# Substitutions in a minibinder against a Tamlana STAS/SEC14 domain protein

The binder covers a largely hydrophobic helical surface, flanked by more polar loops, on a STAS/SEC14 domain-containing protein from Tamlana. None of this has been tested at the bench: the structures and all effects on binding are model predictions.

Target sequence: MKFEDSSIYKELNPEKLVLPFGEFYLTDKFIVAEIYDGEHVDWSKIELLLTKIESFYKKNTKLAYISHRINDYSVNPQIWSHWENTFDFIVASAIVIYKSTTLMNASIEKVFANKSLKRCRSLEEGINWVNNLKEFA

Starting binder, 73 residues: SPEEEENAGFAGFTESQKARLRYLKRRIFALLREYARLKASGAGDAKARMAIVKAQIYYYWQLYHNAYQRAKQ

The target's Met104, Ser107, Ile108, Val111 and Phe112 face binder helices 2 and 3. Helix 3 also reaches the target's His40 and Asn76 to Gln78, while helix 1 meets its Ser100. Substitutions are always in the binder, and each mutant is built on the running best, initially the starting design.

## K54Y and Y58F

In helix 3, Lys54 lies against the target's Val111 and Phe112. Tyr58 contacts Pro77, Gln78 and Phe112 and hydrogen-bonds to Gln78. This mutant's predicted interface is far worse than the starting one. Both new rings keep the packing partners, but Phe58 lacks the hydroxyl for that hydrogen bond. This may matter, though Tyr54 could share the blame.

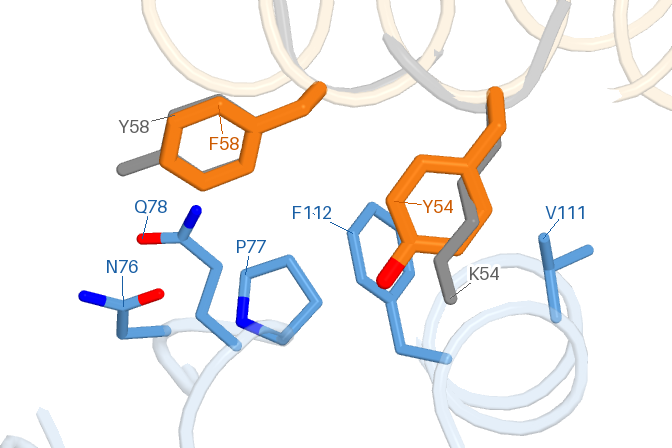
Y58F and K54Y near the target's Pro77, Gln78, Val111 and Phe112, with old side chains gray, new ones orange and target residues blue. Throughout, dashed lines are the polar contacts of just the one model drawn; some don't hold up in repeat predictions, and the text doesn't count them.

## F29Y

Phe29 in helix 2 rests on the target's Met104. With tyrosine there, the binder is predicted to bind about as well as before. The ring still meets Met104 and the hydroxyl seems to add nothing, so the starting design stays.

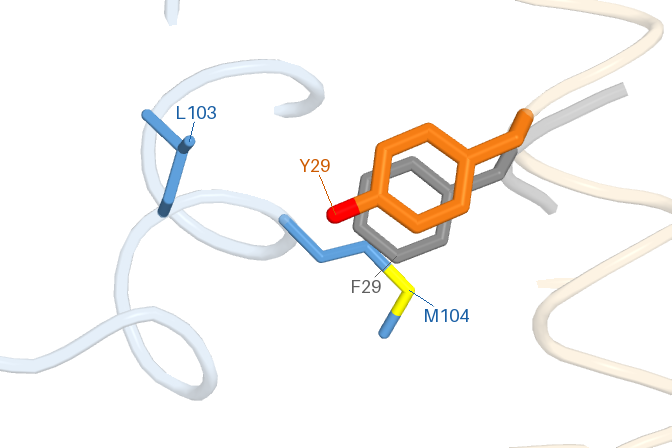
F29Y beside the target's Leu103 and Met104.

## E5F and I57Y

Glu5 in helix 1 hydrogen-bonds to the target's Ser100, and Ile57 in helix 3 contacts Ile108 and Val111. The result is a much looser predicted binder, with no reliable placement on the target. Losing a polar anchor or crowding the hydrophobic center could each be responsible.

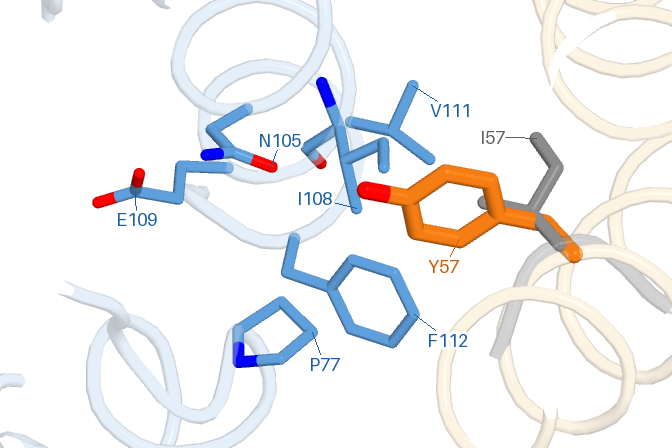
I57Y, overlaid on the earlier design's pose, near the target's Ile108, Val111 and Phe112.

## G9L and F29Y

Gly9 in helix 1 makes no consistent target contact, and Phe29 sits on Met104. Predicted binding goes up, making this the running best. Leu9 reaches the target's Thr101 and Tyr29 stays on Met104, although the binder's Trp61 loses contact with Ile108. Since F29Y alone was neutral, leucine probably supplies the gain, adding contact surface and favoring a helix more than glycine does.

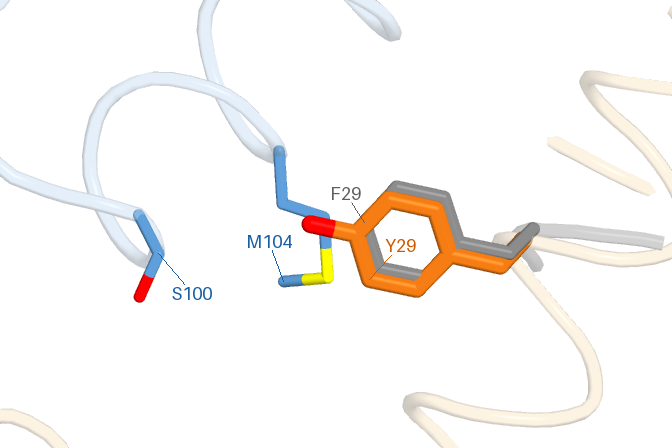
F29Y with the target's Ser100 and Met104.

## K25Y and L32M

Both positions are in helix 2, Lys25 against the target's Met104 and Leu32 against Ser107 and Ile108. The modelled interface is much worse than that of the running best. Tyr25 keeps Met104, Met32 adds Val111, and the binder's Ile57 and Trp61 pick up Phe112 and Ile108. However, Glu5 loses its Lys99 contact and its hydrogen bonds to Ser100. The extra central packing may shift the binder at the expense of helix 1.

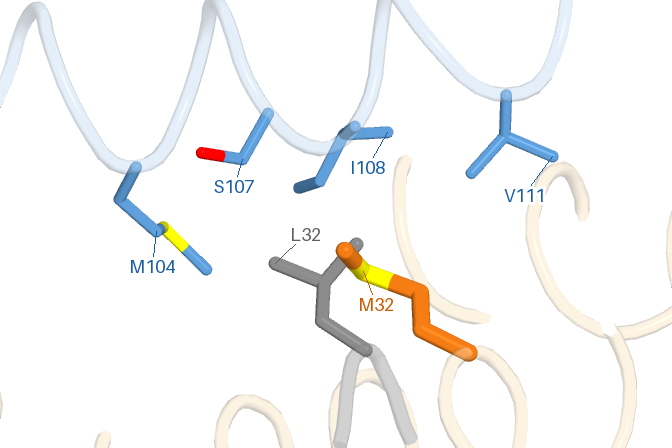
L32M among the target's Met104, Ser107, Ile108 and Val111.

## I28V and L32F

Ile28 in helix 2 touches the target's Met104 and Ile108, a turn away from Leu32 on Ser107 and Ile108. The binder ends up binding far worse in the prediction. Phe32 spreads onto Met104 and Val111, but Val28 only grazes Ile108. Elsewhere, Ile57 loses Val111 and Glu5 loses its bond to the Ser100 backbone. A larger side chain apparently does not compensate for a smaller neighbor here.

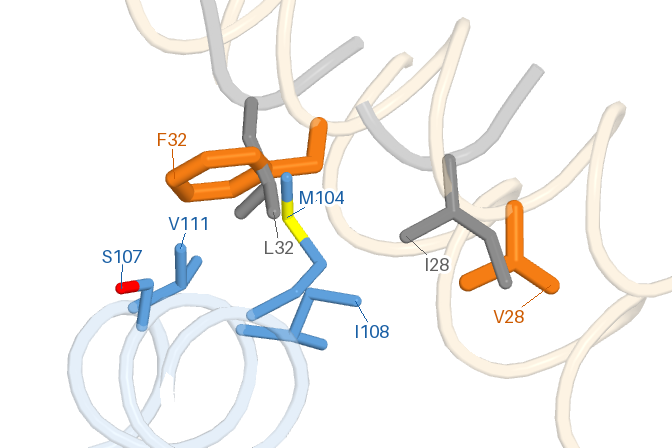
L32F and I28V facing the target's Met104, Ser107, Ile108 and Val111.

## E5D and R20Y

Glu5 contacts the target's Lys99 and hydrogen-bonds to both the side chain and backbone of Ser100. Arg20 in helix 2 has no regular target partner. This mutant is predicted to bind more tightly and becomes the running best. Asp5 makes the same contacts and Tyr20 gains no steady ones, so contacts do not explain the gain. The shorter acid might hold its bonds with less flexibility, but neither substitution is tested alone.

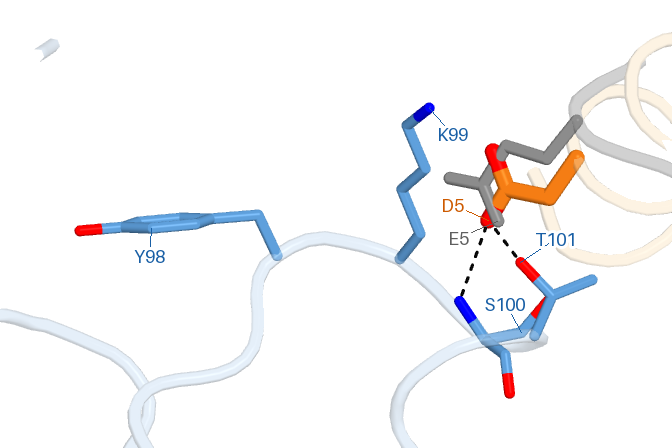
E5D next to the target's Lys99, Ser100 and Thr101.

## D5M and L32Q

Asp5 holds the target's Lys99 and Ser100, while Leu32 covers Ser107 and Ile108. Computed binding drops sharply. Met5 touches Lys99, Ser100 and Thr101 without the hydrogen bonds, Gln32 hardly reaches its partners, and the binder's Pro2 leaves Ser100. Both substitutions look mismatched: one is nonpolar at a hydrogen-bonding site, the other polar at a greasy one.

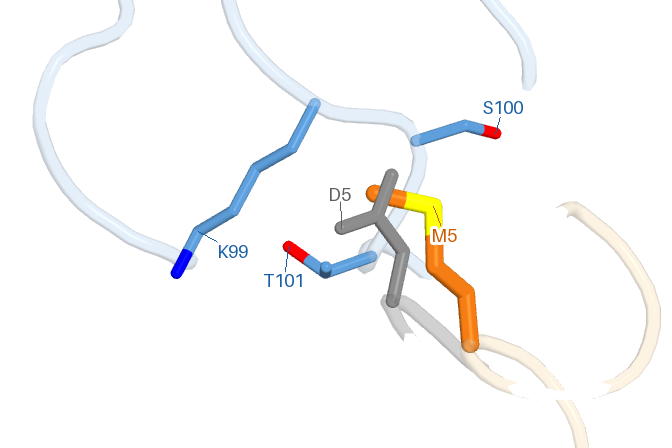
D5M beside the target's Lys99, Ser100 and Thr101.

## P2A

Pro2, at the start of helix 1, leans on the target's Ser100. The predicted interface is about equal to that of the running best. Ala2 only brushes Ser100, suggesting that this contact contributes little. Proline stays.

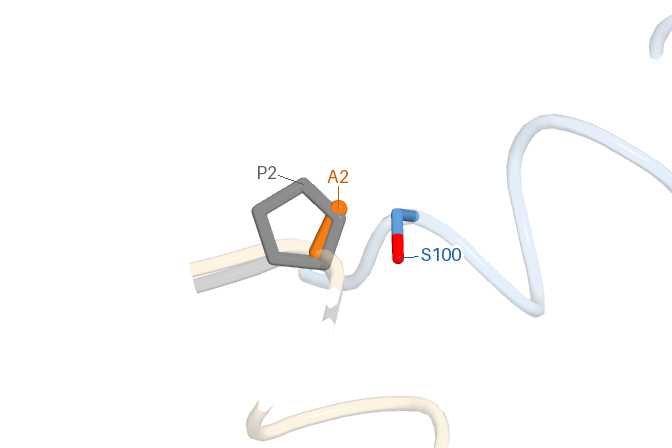
P2A near the target's Ser100.

## S16T

Ser16 in helix 2 has no lasting contact with the target. With threonine, expected binding is much as before. Thr16 also stays clear of the interface, so its extra methyl presumably has nothing to meet. It is not carried forward.

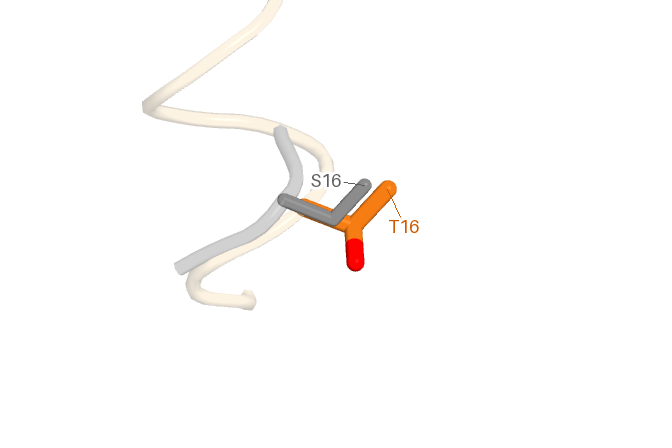
S16T, with no target residue close enough to draw.

## Y29A and K54R

Tyr29 lies on the target's Met104, and Lys54 on Val111 and Phe112. The mutant is modelled as about as tight a binder as the running best, which stays. Ala29 gives up Met104, while Arg54 keeps both partners. Unless the effects cancel, the ring at 29 is dispensable and arginine's long stem can stand in for lysine's.

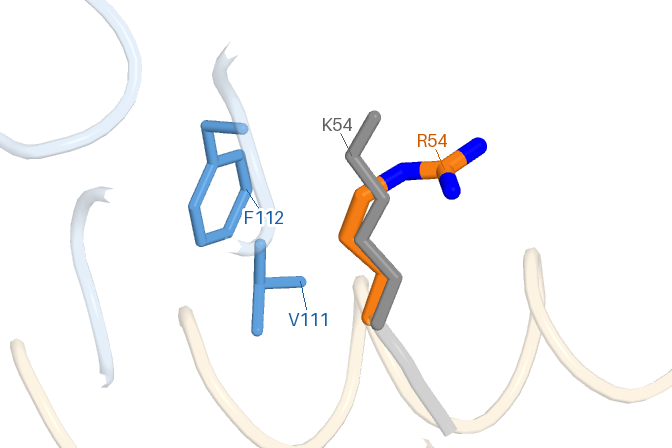
K54R against the target's Val111 and Phe112.

## L9K and Y29F

Leu9 contacts the target's Thr101, and Tyr29 contacts Met104. Predicted binding stays put, and neither substitution is kept. Phe29 remains on Met104, while Lys9 retains Thr101 and adds a salt bridge to the target's Asp72. The bridge brings no evident benefit, perhaps because exposed charges are already well satisfied by water.

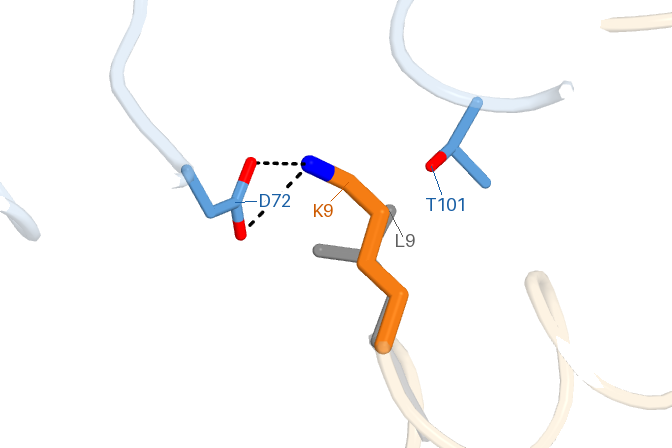
L9K with the target's Asp72 and Thr101.

## K25M

Lys25 rests against the target's Met104. The interface is predicted to be better with methionine, and this mutant becomes the running best. Met25 has the same partner, and here the substitution is isolated. It likely helps by keeping a slender, flexible chain while removing a charge from beside a hydrophobic residue.

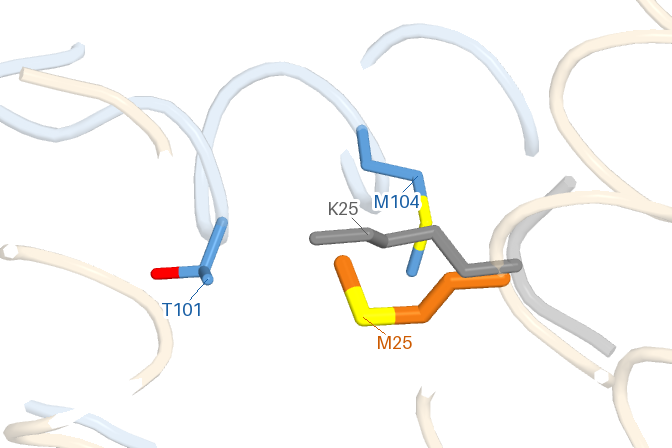
K25M beside the target's Thr101 and Met104.

## L32E

Leu32 sits over the target's Ser107 and Ile108. With glutamate, the binder is expected to bind far worse. Glu32 keeps both contacts and even hydrogen-bonds to the Ile108 backbone, but the binder's Ile28 loses Met104 and Ile57 loses Ile108. One hydrogen bond probably cannot pay for burying an acid and disturbing the packing around it.

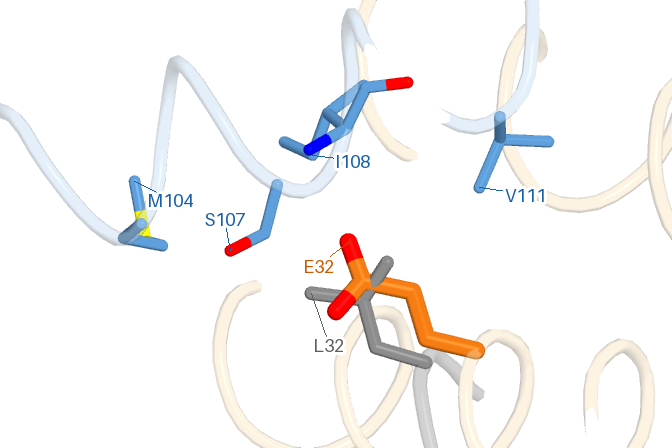
L32E among the target's Met104, Ser107, Ile108 and Val111.

## D5E and Y58E

Asp5 engages the target's Lys99 and Ser100. Tyr58 spans Pro77, Gln78 and Phe112, hydrogen-bonding to Gln78. The pair gives a much looser predicted binder. Glu5 preserves its contacts, and Glu58 still bonds to Gln78 and touches Phe112 but loses Pro77. Since earlier running bests carried Glu5, the missing ring is the stronger suspect, though the return to glutamate may contribute.

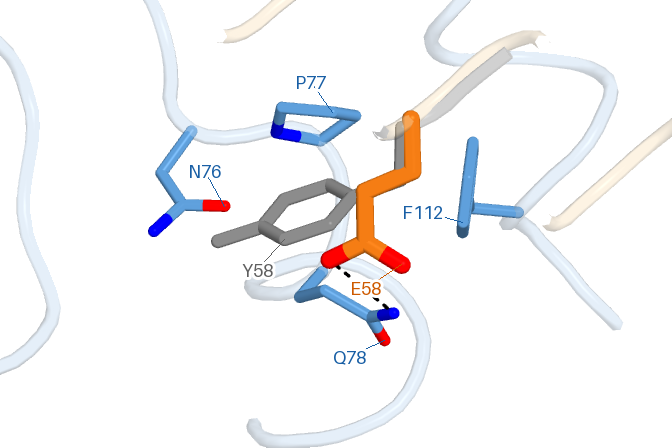
Y58E near the target's Pro77, Gln78 and Phe112.

## E6W and K54Y

Glu6 in helix 1 just skims the target's Thr101, and Lys54 contacts Val111 and Phe112. Modelled binding goes down. Trp6 covers Ser100, Thr101 and Met104, and Tyr54 keeps both partners, but the binder's Pro2 loses Ser100 and Ile57 loses Ile108. Either bulky ring might be nudging the binder out of its fit.

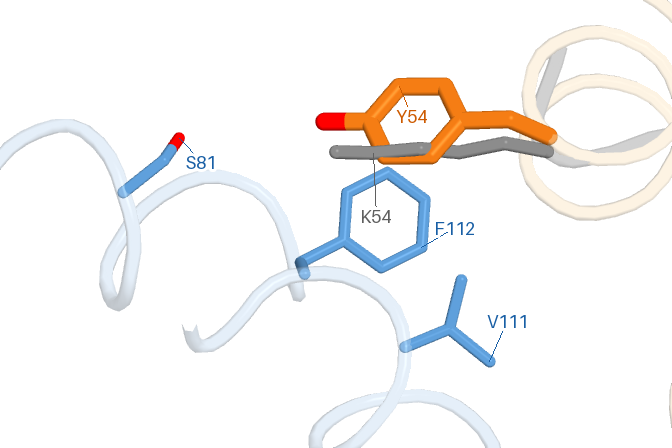
K54Y with the target's Ser81, Val111 and Phe112.

## M25K and Y29F

Met25 and Tyr29 both touch the target's Met104. The predicted interface is worse than that of the running best. Lys25 and Phe29 still reach Met104, but the binder's Ile28 no longer does. Swapping the rings at 29 has seemed neutral, so the restored charge at 25 is the likely cause, consistent with K25M.

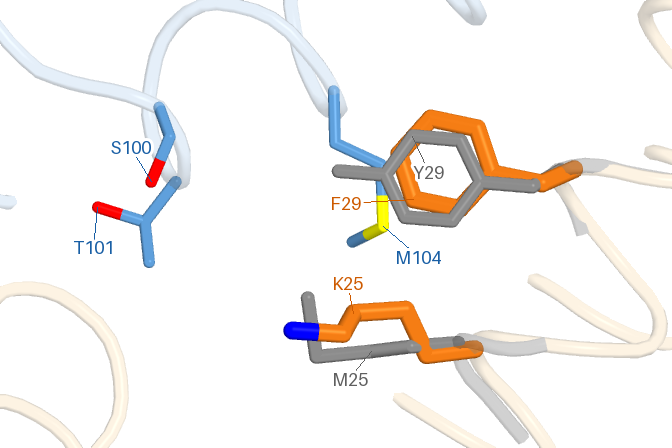
M25K and Y29F near the target's Ser100, Thr101 and Met104.

## Y35L and Y58N

Tyr35 in helix 2 lies on the target's Val111, while Tyr58 covers Pro77, Gln78 and Phe112. The binder comes out binding far worse in the model. Leu35 keeps Val111. Asn58 preserves the hydrogen bond to Gln78 but none of the packing, which again suggests that the bond alone is insufficient. An effect of Y35L cannot be excluded.

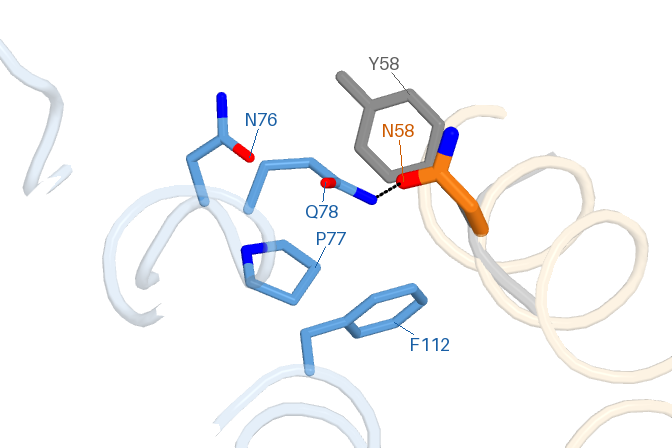
Y58N near the target's Pro77, Gln78 and Phe112.

## K54N and Y64D

In helix 3, Lys54 contacts the target's Val111 and Phe112, and Tyr64 contacts Met104. This is predicted to be a far looser binder, and it finds no dependable docking position. Both substitutions put short polar groups opposite hydrophobic residues, so either could be the cause.

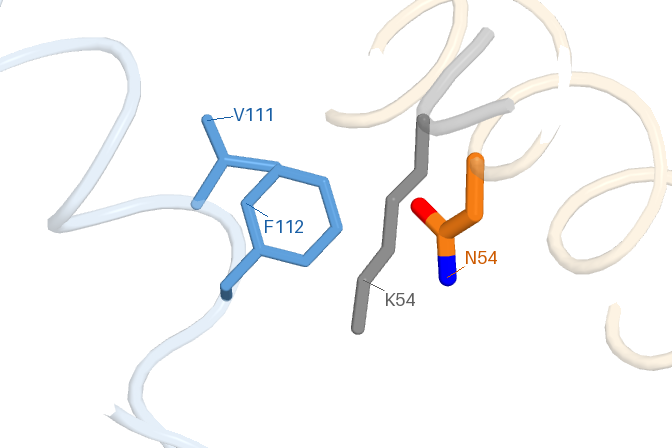
K54N with the target's Val111 and Phe112.

## The overall best design

The best design is the K25M mutant, which also carries G9L, F29Y, E5D and R20Y. It is predicted to bind far better than the start, with a confidently modelled interface.

Final sequence: SPEEDENALFAGFTESQKAYLRYLMRRIYALLREYARLKASGAGDAKARMAIVKAQIYYYWQLYHNAYQRAKQ

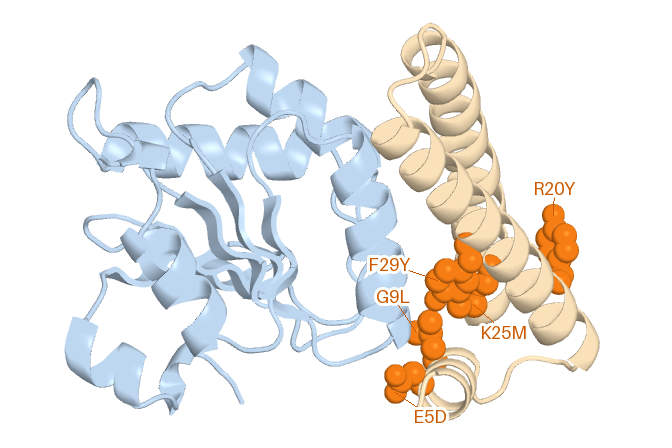
The final complex, with the target pale blue, the binder pale orange and side chains that differ from the start as orange spheres.

## What this target wants from a binder

The predictions favor a close-fitting nonpolar center over the target's Met104, Ser107, Ile108 and Val111. On the binder, that means leucine at 32, isoleucines at 28 and 57, and methionine rather than lysine at 25. Every mutant replacing Leu32 fares far worse, although only glutamate is tested alone.

Toward the target's Pro77, Gln78 and Phe112, the predictions favor tyrosine at binder position 58, apparently for both its ring and its hydrogen bond, and a long lysine or arginine at 54. The binder's Tyr35, Trp61, Tyr64 and His65 complete the contact surface, but their individual contributions are unresolved.

At the target's Lys99 and Ser100, the favored designs have a hydrogen-bonding acid at binder position 5, aspartate in the best one. Leucine or lysine at 9 reaches Thr101. Positions 2, 16 and 29 appear tolerant of the changes tried, and the role of Tyr20 is unexplained.

The predictions argue against charges or short polar groups on the hydrophobic center, and against extra bulk that gains contacts locally while breaking the Ser100 hydrogen bonds or loosening neighboring packing.